The target was the transcriptional regulator WhiB: MLDSWRARAACQNVDPDLFFPVGTGAPALIQADEAKEICRGCPVREECLRWAMDDSRQVTGVWGGLREDERRALKRRDRRRADRAN

The starting binder was an antibody Fv: VH: QVQLVQSGAEVKKPGASVKVSCKGSGYTFSDSRMHWVRQAPGQRLEWIGEIFPSDRTTYYNQKFKGRVTLTVDISASTAYMELSSLRSEDTAVYYCARLNTGIEFSYFFDVWGQGTLVTVSS VL: DVVMTQSPLSLPVTPGEPASISCRSSQSVTKSGGNSYLNWYLQKPGQSPQLLIYGASNRASGVPDRFSGSGSGTDFTLKISRVEAEDVGVYYCMQVLQSPYTFGQGTKVEIK

This is the structural model for those sequences.
Amino acid sequence: MLDSWRARAACQNVDPDLFFPVGTGAPALIQADEAKEICRGCPVREECLRWAMDDSRQVTGVWGGLREDERRALKRRDRRRADRAN
Amino acid sequence: QVQLVQSGAEVKKPGASVKVSCKGSGYTFSDSRMHWVRQAPGQRLEWIGEIFPSDRTTYYNQKFKGRVTLTVDISASTAYMELSSLRSEDTAVYYCARLNTGIEFSYFFDVWGQGTLVTVSS
Amino acid sequence: DVVMTQSPLSLPVTPGEPASISCRSSQSVTKSGGNSYLNWYLQKPGQSPQLLIYGASNRASGVPDRFSGSGSGTDFTLKISRVEAEDVGVYYCMQVLQSPYTFGQGTKVEIK
């Protein structure tokens, strides 16, 4: 399929389990950091993050260089800014 | 400003249990992992375990496995540490500490509670 | 467990003189990306620990620039370029790479 950003993702050549740490303790945080290093070099990182940030989705794991909890916090911040603008 | 305020000192007999509370304020309680650390007199700091309030996932230092239970009450912004089957060597100051994960590739305790002295004596 | 070993354990210092504290880990606490999961805390008498340095070399907010951290892998150093009276207390290194998180023995810095 020619979903253009997925085909160009740096993580295509990496074990996908790296991006889905189990738990929230130190091992999971460190595994997420390793996944983030891959995302730092990814040419479509912003597209990947935008896809994962869509409110219709509830994805787990590291997407676009952010952990699930980081994306959740970012959504809360974005909602506050949008509410203030109204 | 972020604060962690712990419950007061406890005196217990061997074999009893103690439950220490840690109330967080000035931040979204569910966003940050809470850790517990103790310090026996004249000894180094010792990590007990952690809980993530968002999903209640816990990890314990194996040294305390089976005797420690970490819980949270999100509506009260309060974390609890319960230690059972107390022994005299459990006499220590017990601290809660918030793990800051807001800087990439760095994890540290940026805010500590004031400490709770637990004395175990017969 | 990752064993953290500090030296010296006791460090009397003349005010205005430099101080240096060594921390060695039993295995690397630096990952392949170059990130060191090593922090330094100061516990002043009667107080909770307070963060000084995170990630081996980054000063926490409000920490004077006379404090600096360096090192990687298994060998880390905390330096105080000019010790002041308020710097007395016990300094701990801590690794946060691997559960259980572990601290060094502490280095007691005292005046004179």

The site ran from a target loop at T24 and G25 into a helix bearing nonpolar A26, L29 and I30 and charged D33, E34, K36, E37 and R40. A second helical stretch supplied D69, R72 and R76. Binder residues are identified by chain and numbered sequentially along it. All structures and outcomes were computed, and no affinity was measured.

The heavy-chain substitution R33->K, in CDR-H1, greatly weakened the predicted interaction. Arginine had hydrogen-bonded to the backbone of target T24, rested against T24 and L29, and formed a salt bridge with D69, despite lying near R67. The lysine variant could not be placed reliably, suggesting that positive charge alone did not satisfy this position.

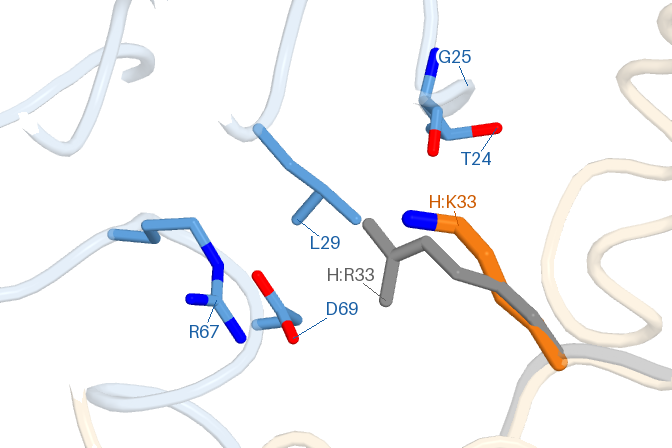
Heavy-chain R33->K is overlaid on the earlier pose, with the old side chain gray, the new one orange, and target T24, G25, L29, R67 and D69 blue. Throughout, dashed lines are the polar contacts of just the one model drawn; the text follows the consensus of the predictions, so the two can differ.

Carrying heavy-chain F52->D, the binder was expected to bind much like the baseline. The CDR-H2 ring had lain against target T24 and D69, whereas aspartate only grazed T24. Heavy-chain R33 lost both its salt bridge to target D69 and its unfavorable proximity to R67, changes that may have offset each other. Phenylalanine was retained.

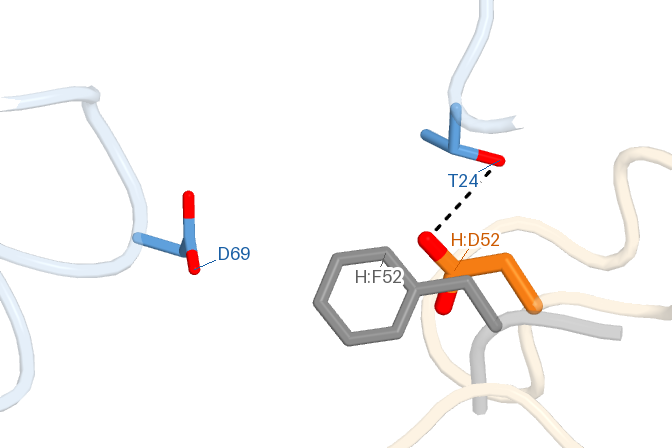
Heavy-chain F52->D is shown beside target T24 and D69.

Heavy-chain T101->Y gave a far worse predicted binder. This CDR-H3 threonine had made only marginal contact with target R67 and E70, and the variant had no dependable pose. The contacts did not explain the loss, although a bulky ring may not have fitted.

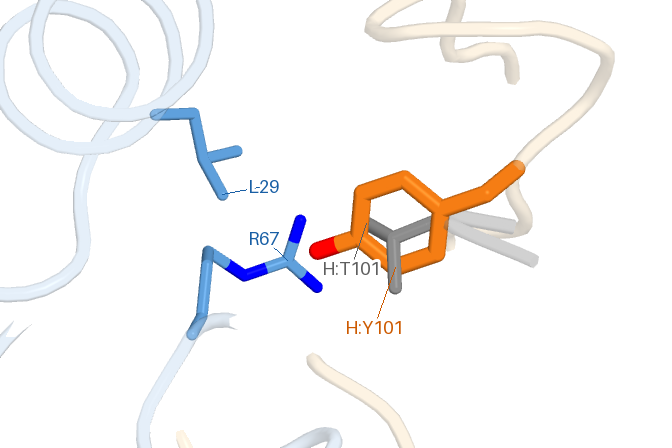
Heavy-chain T101->Y is overlaid on the earlier pose near target L29 and R67.

Heavy-chain L99->V, also in CDR-H3, sharply weakened the modelled interaction. Leucine had only brushed target L29, yet with valine the binding geometry became uncertain. Leucine may have supported the loop's shape in a way that a shorter, beta-branched residue could not.

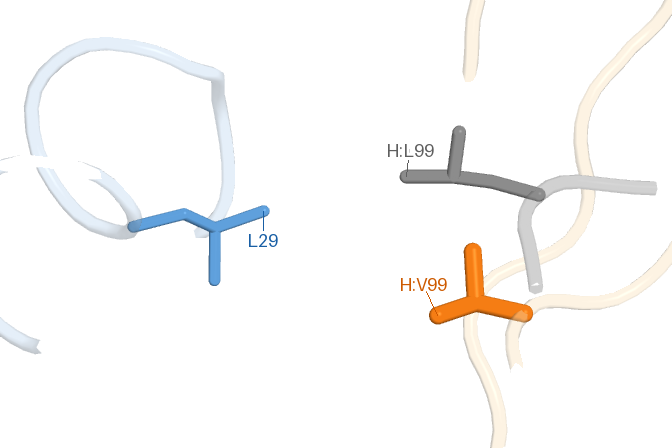
Heavy-chain L99->V is shown with target L29.

With heavy-chain E50->D, the binder was predicted to be weaker than the baseline. The CDR-H2 glutamate had just reached target T24, G25 and A26, and the variant yielded no reliable pose. Since the charge was conserved, side-chain length probably mattered.

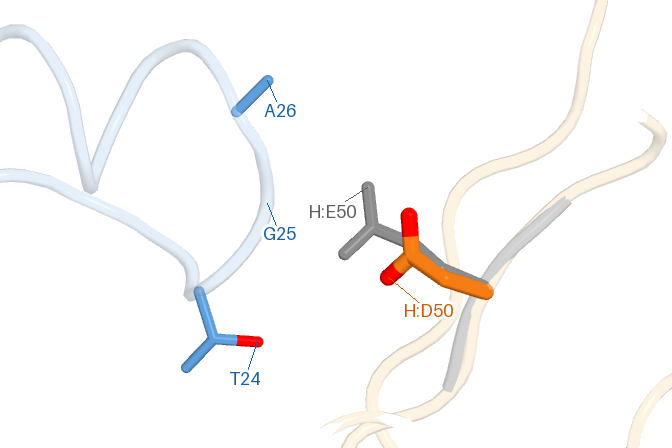
Heavy-chain E50->D is overlaid on the earlier pose beside target T24, G25 and A26.

Heavy-chain Y107->M brought little change in predicted binding and was not kept. The CDR-H3 tyrosine had packed against target L29, I30 and D33, hydrogen-bonding to D33 and the L29 backbone. Methionine preserved only the packing with L29 and I30. The pose shifted, trimming contacts at heavy-chain F52 and F105, while heavy-chain I103 met target L66. New hydrogen bonds, from heavy-chain D55 to target T24 and from the heavy-chain S106 backbone to target D33, may have compensated.

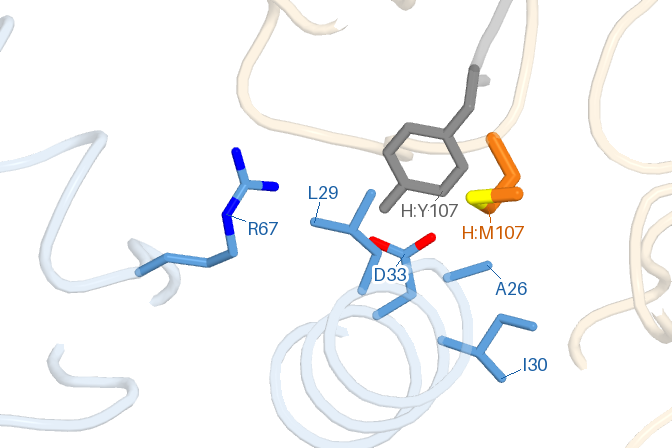
Heavy-chain Y107->M is shown among target A26, L29, I30, D33 and R67.

Light-chain S99->H strengthened the predicted interaction and entered the baseline. In CDR-L3, serine had scarcely reached target A26. Histidine lay against G25 and A26 and hydrogen-bonded to the A26 backbone. Its larger polar ring appeared to suit the start of the helix, where small residues leave the main chain accessible.

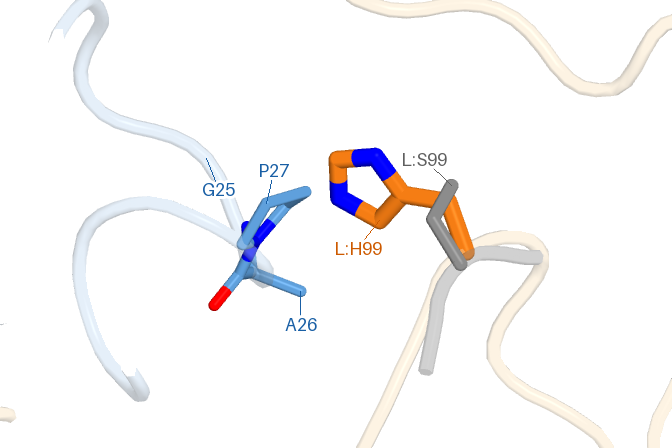
Light-chain S99->H is shown with target G25, A26 and P27.

Carrying heavy-chain F105->R, the binder was expected to be weaker than the new baseline. The CDR-H3 phenylalanine had covered target D33, K36, E37 and R40. Arginine still touched D33 and formed a salt bridge with E37, but sat near positive R40, and light-chain N35 lost its hydrogen bond to target E37. A neutral ring seemed better suited to this patch of mixed charge.

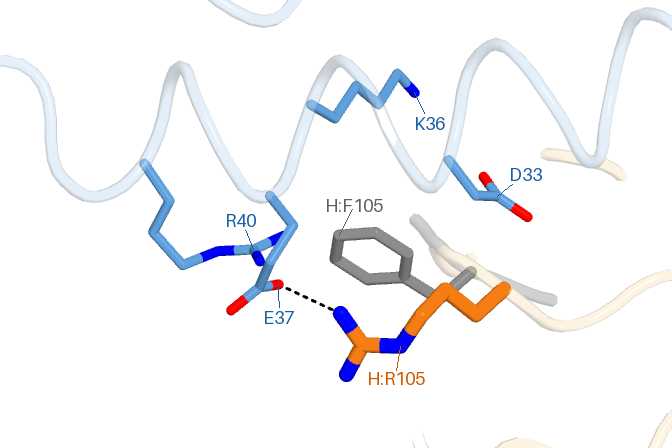
Heavy-chain F105->R is shown against target D33, K36, E37 and R40.

Light-chain G34->S made no appreciable difference to computed binding. Neither residue at this CDR-L1 position held a consistent contact with the target, and glycine stayed.

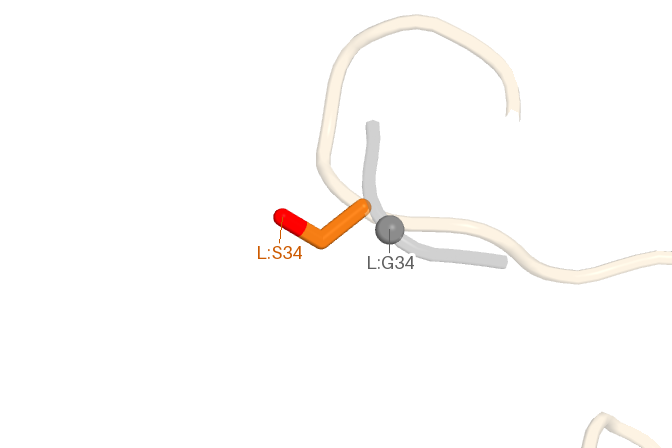
Light-chain G34->S is shown with no target residue near enough to draw.

Heavy-chain R33->Y strengthened the modelled interaction and was carried forward. Tyrosine gave up arginine's salt bridge with target D69 but removed the like-charge pairing with R67. It packed against T24, G25 and L29 and hydrogen-bonded to T24 and the G25 backbone. Nearby, heavy-chain E50 and T57 gained contacts with this target loop, while heavy-chain F52 and Y59 lost some. Taken with the lysine result, this suggested that a flat, hydrogen-bonding group mattered more than charge.

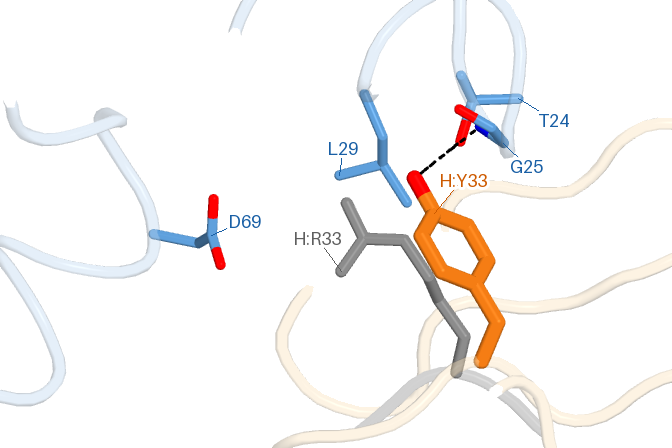
Heavy-chain R33->Y is shown with target T24, G25, L29 and D69.

With heavy-chain T57->A, predicted binding was about that of the baseline, which stood. Alanine reduced this CDR-H2 position's packing against target T24 to a graze. Heavy-chain E50 lost its hydrogen bond to the target G25 backbone, and light-chain H99 lost contact with target T24, so these interactions appeared dispensable.

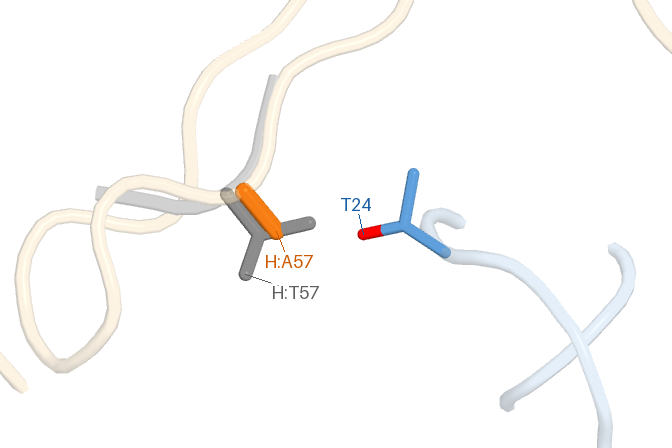
Heavy-chain T57->A is shown next to target T24.

Light-chain K31->E produced a much worse predicted binder. The CDR-L1 lysine had formed a salt bridge with target E34, and the variant could not be positioned with confidence. Reversing the charge probably turned attraction into repulsion.

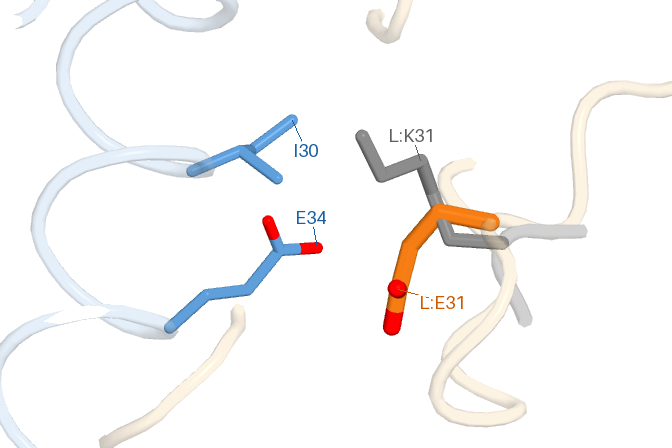
Light-chain K31->E is overlaid on the earlier pose near target I30 and E34.

Heavy-chain E104->W greatly weakened the computed interaction. Although close to acidic target D33, this CDR-H3 glutamate had formed salt bridges with K36 and R40. Tryptophan instead lay against K36, G65 and L66 in a shifted pose, where heavy-chain Y33 lost its hydrogen bond to target T24. The added packing apparently could not replace the charge pairing.

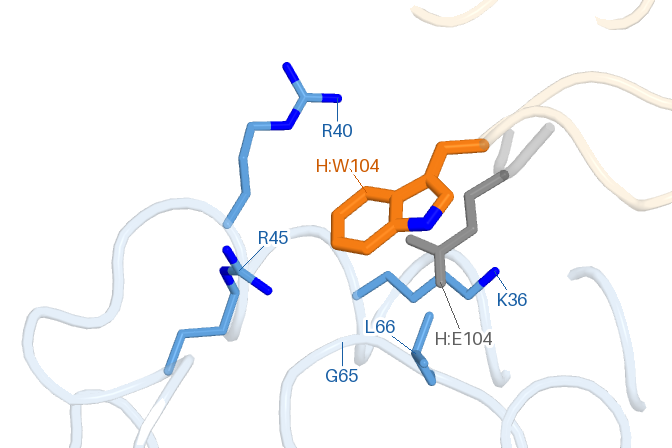
Heavy-chain E104->W is shown with the old binder overlaid on the new pose, near target K36, R40, R45, G65 and L66.

Carrying heavy-chain Y59->F, the binder was predicted to roughly match the baseline. Either ring at this CDR-H2 position rested against target T24, suggesting that the hydroxyl added little. Tyrosine was retained.

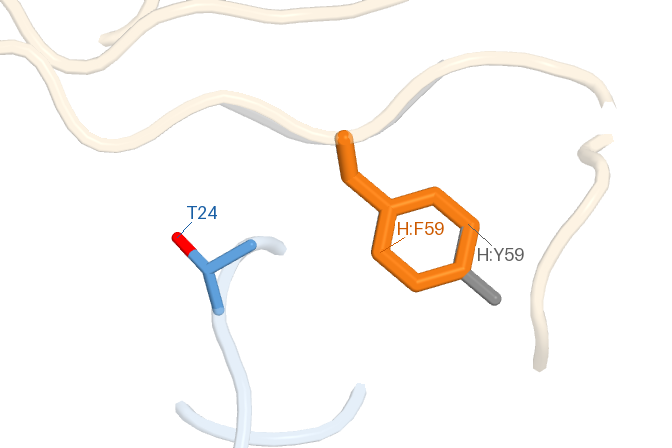
Heavy-chain Y59->F is shown beside target T24.

Heavy-chain Y107->F gave a far worse modelled binder, with no trustworthy pose. In this baseline, tyrosine had contacted target A26, L29 and I30 and hydrogen-bonded to D33. The missing hydroxyl could not be the whole explanation, since methionine had been tolerated in an earlier baseline. A flexible side chain may have allowed a compensating shift that the rigid ring did not.

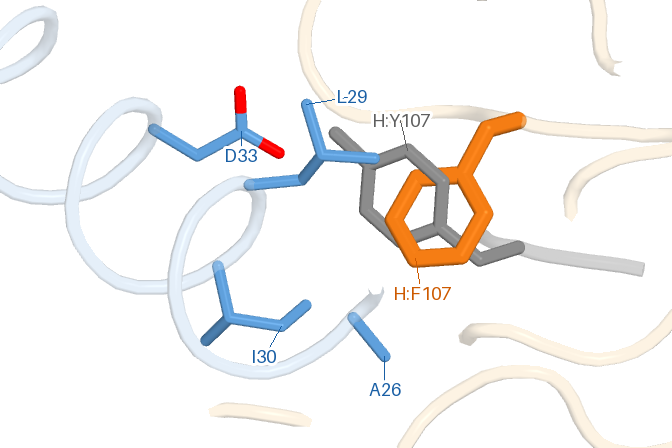
Heavy-chain Y107->F is shown among target A26, L29, I30 and D33.

Heavy-chain S54->D strengthened the predicted interaction and joined the baseline. The CDR-H2 serine had only skimmed target R72, whereas aspartate formed salt bridges with R72 and R76. Matching this basic patch seemed to outweigh the loss of the hydrogen bond between heavy-chain E50 and the target G25 backbone.

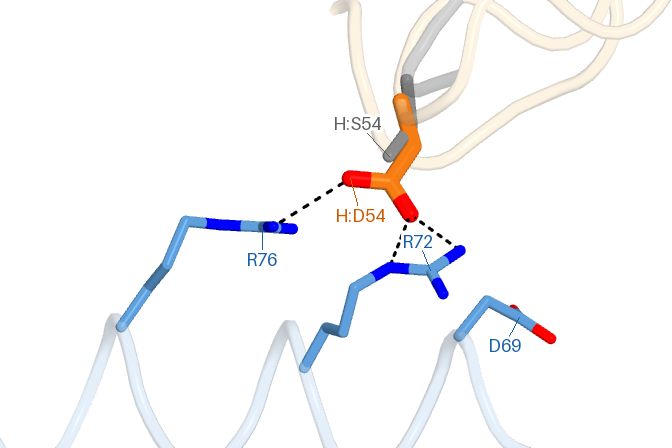
Heavy-chain S54->D is shown with target D69, R72 and R76.

With heavy-chain D54->E, binding was expected to be essentially unchanged, and aspartate stayed. Glutamate kept the salt bridges with target R72 and R76 and added packing against R72. Here, charge appeared to matter more than length.

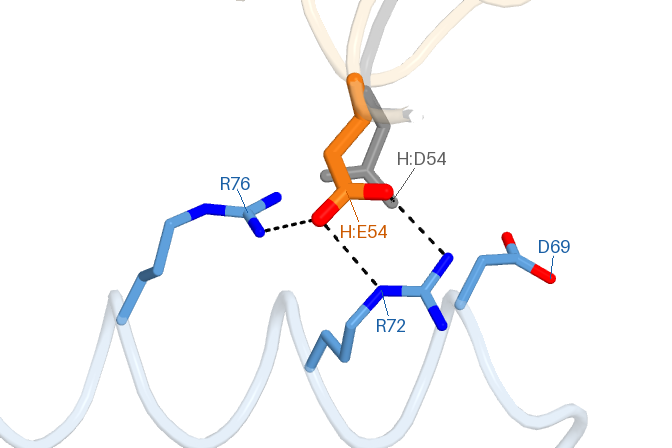
Heavy-chain D54->E is shown beside target D69, R72 and R76.

The best design combined heavy-chain R33->Y/S54->D with light-chain S99->H: VH: QVQLVQSGAEVKKPGASVKVSCKGSGYTFSDSYMHWVRQAPGQRLEWIGEIFPDDRTTYYNQKFKGRVTLTVDISASTAYMELSSLRSEDTAVYYCARLNTGIEFSYFFDVWGQGTLVTVSS VL: DVVMTQSPLSLPVTPGEPASISCRSSQSVTKSGGNSYLNWYLQKPGQSPQLLIYGASNRASGVPDRFSGSGSGTDFTLKISRVEAEDVGVYYCMQVLQHPYTFGQGTKVEIK

It was predicted to bind far better than the starting design, with moderate confidence in the modelled interface.

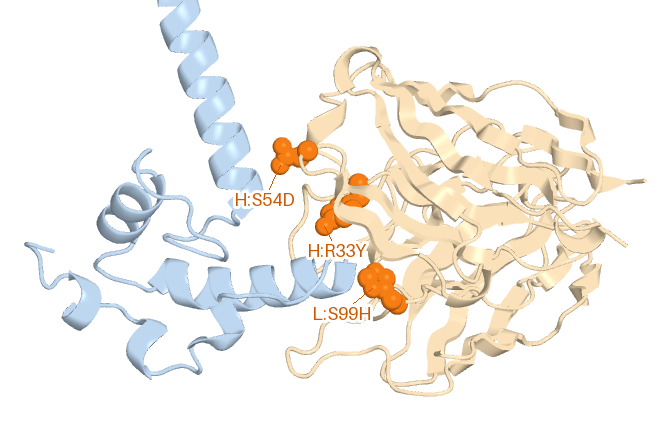
The whole complex is shown with the target pale blue, the binder pale orange, and heavy-chain R33->Y/S54->D and light-chain S99->H as orange spheres.

Overall, the predictions favored polar rings around target T24 through I30, notably tyrosine at heavy-chain 33 and histidine at light-chain 99. Heavy-chain Y107 linked that nonpolar surface to target D33; methionine was tolerated there, but phenylalanine was not. Around this core, they favored complementary charges: light-chain K31 opposite target E34, heavy-chain E104 opposite target K36 and R40, and either acid at heavy-chain 54 opposite target R72 and R76. The mixed charges facing heavy-chain 105 were better served by phenylalanine than by arginine.

The substitutions tried at heavy-chain 52, 57 and 59 and light-chain 34 mattered little. The predictions disfavored lysine at heavy-chain 33, charge reversal at light-chain 31, bulky rings at heavy-chain 101 and 104, and shortening heavy-chain E50 or L99, even though those two residues had scarcely touched the target.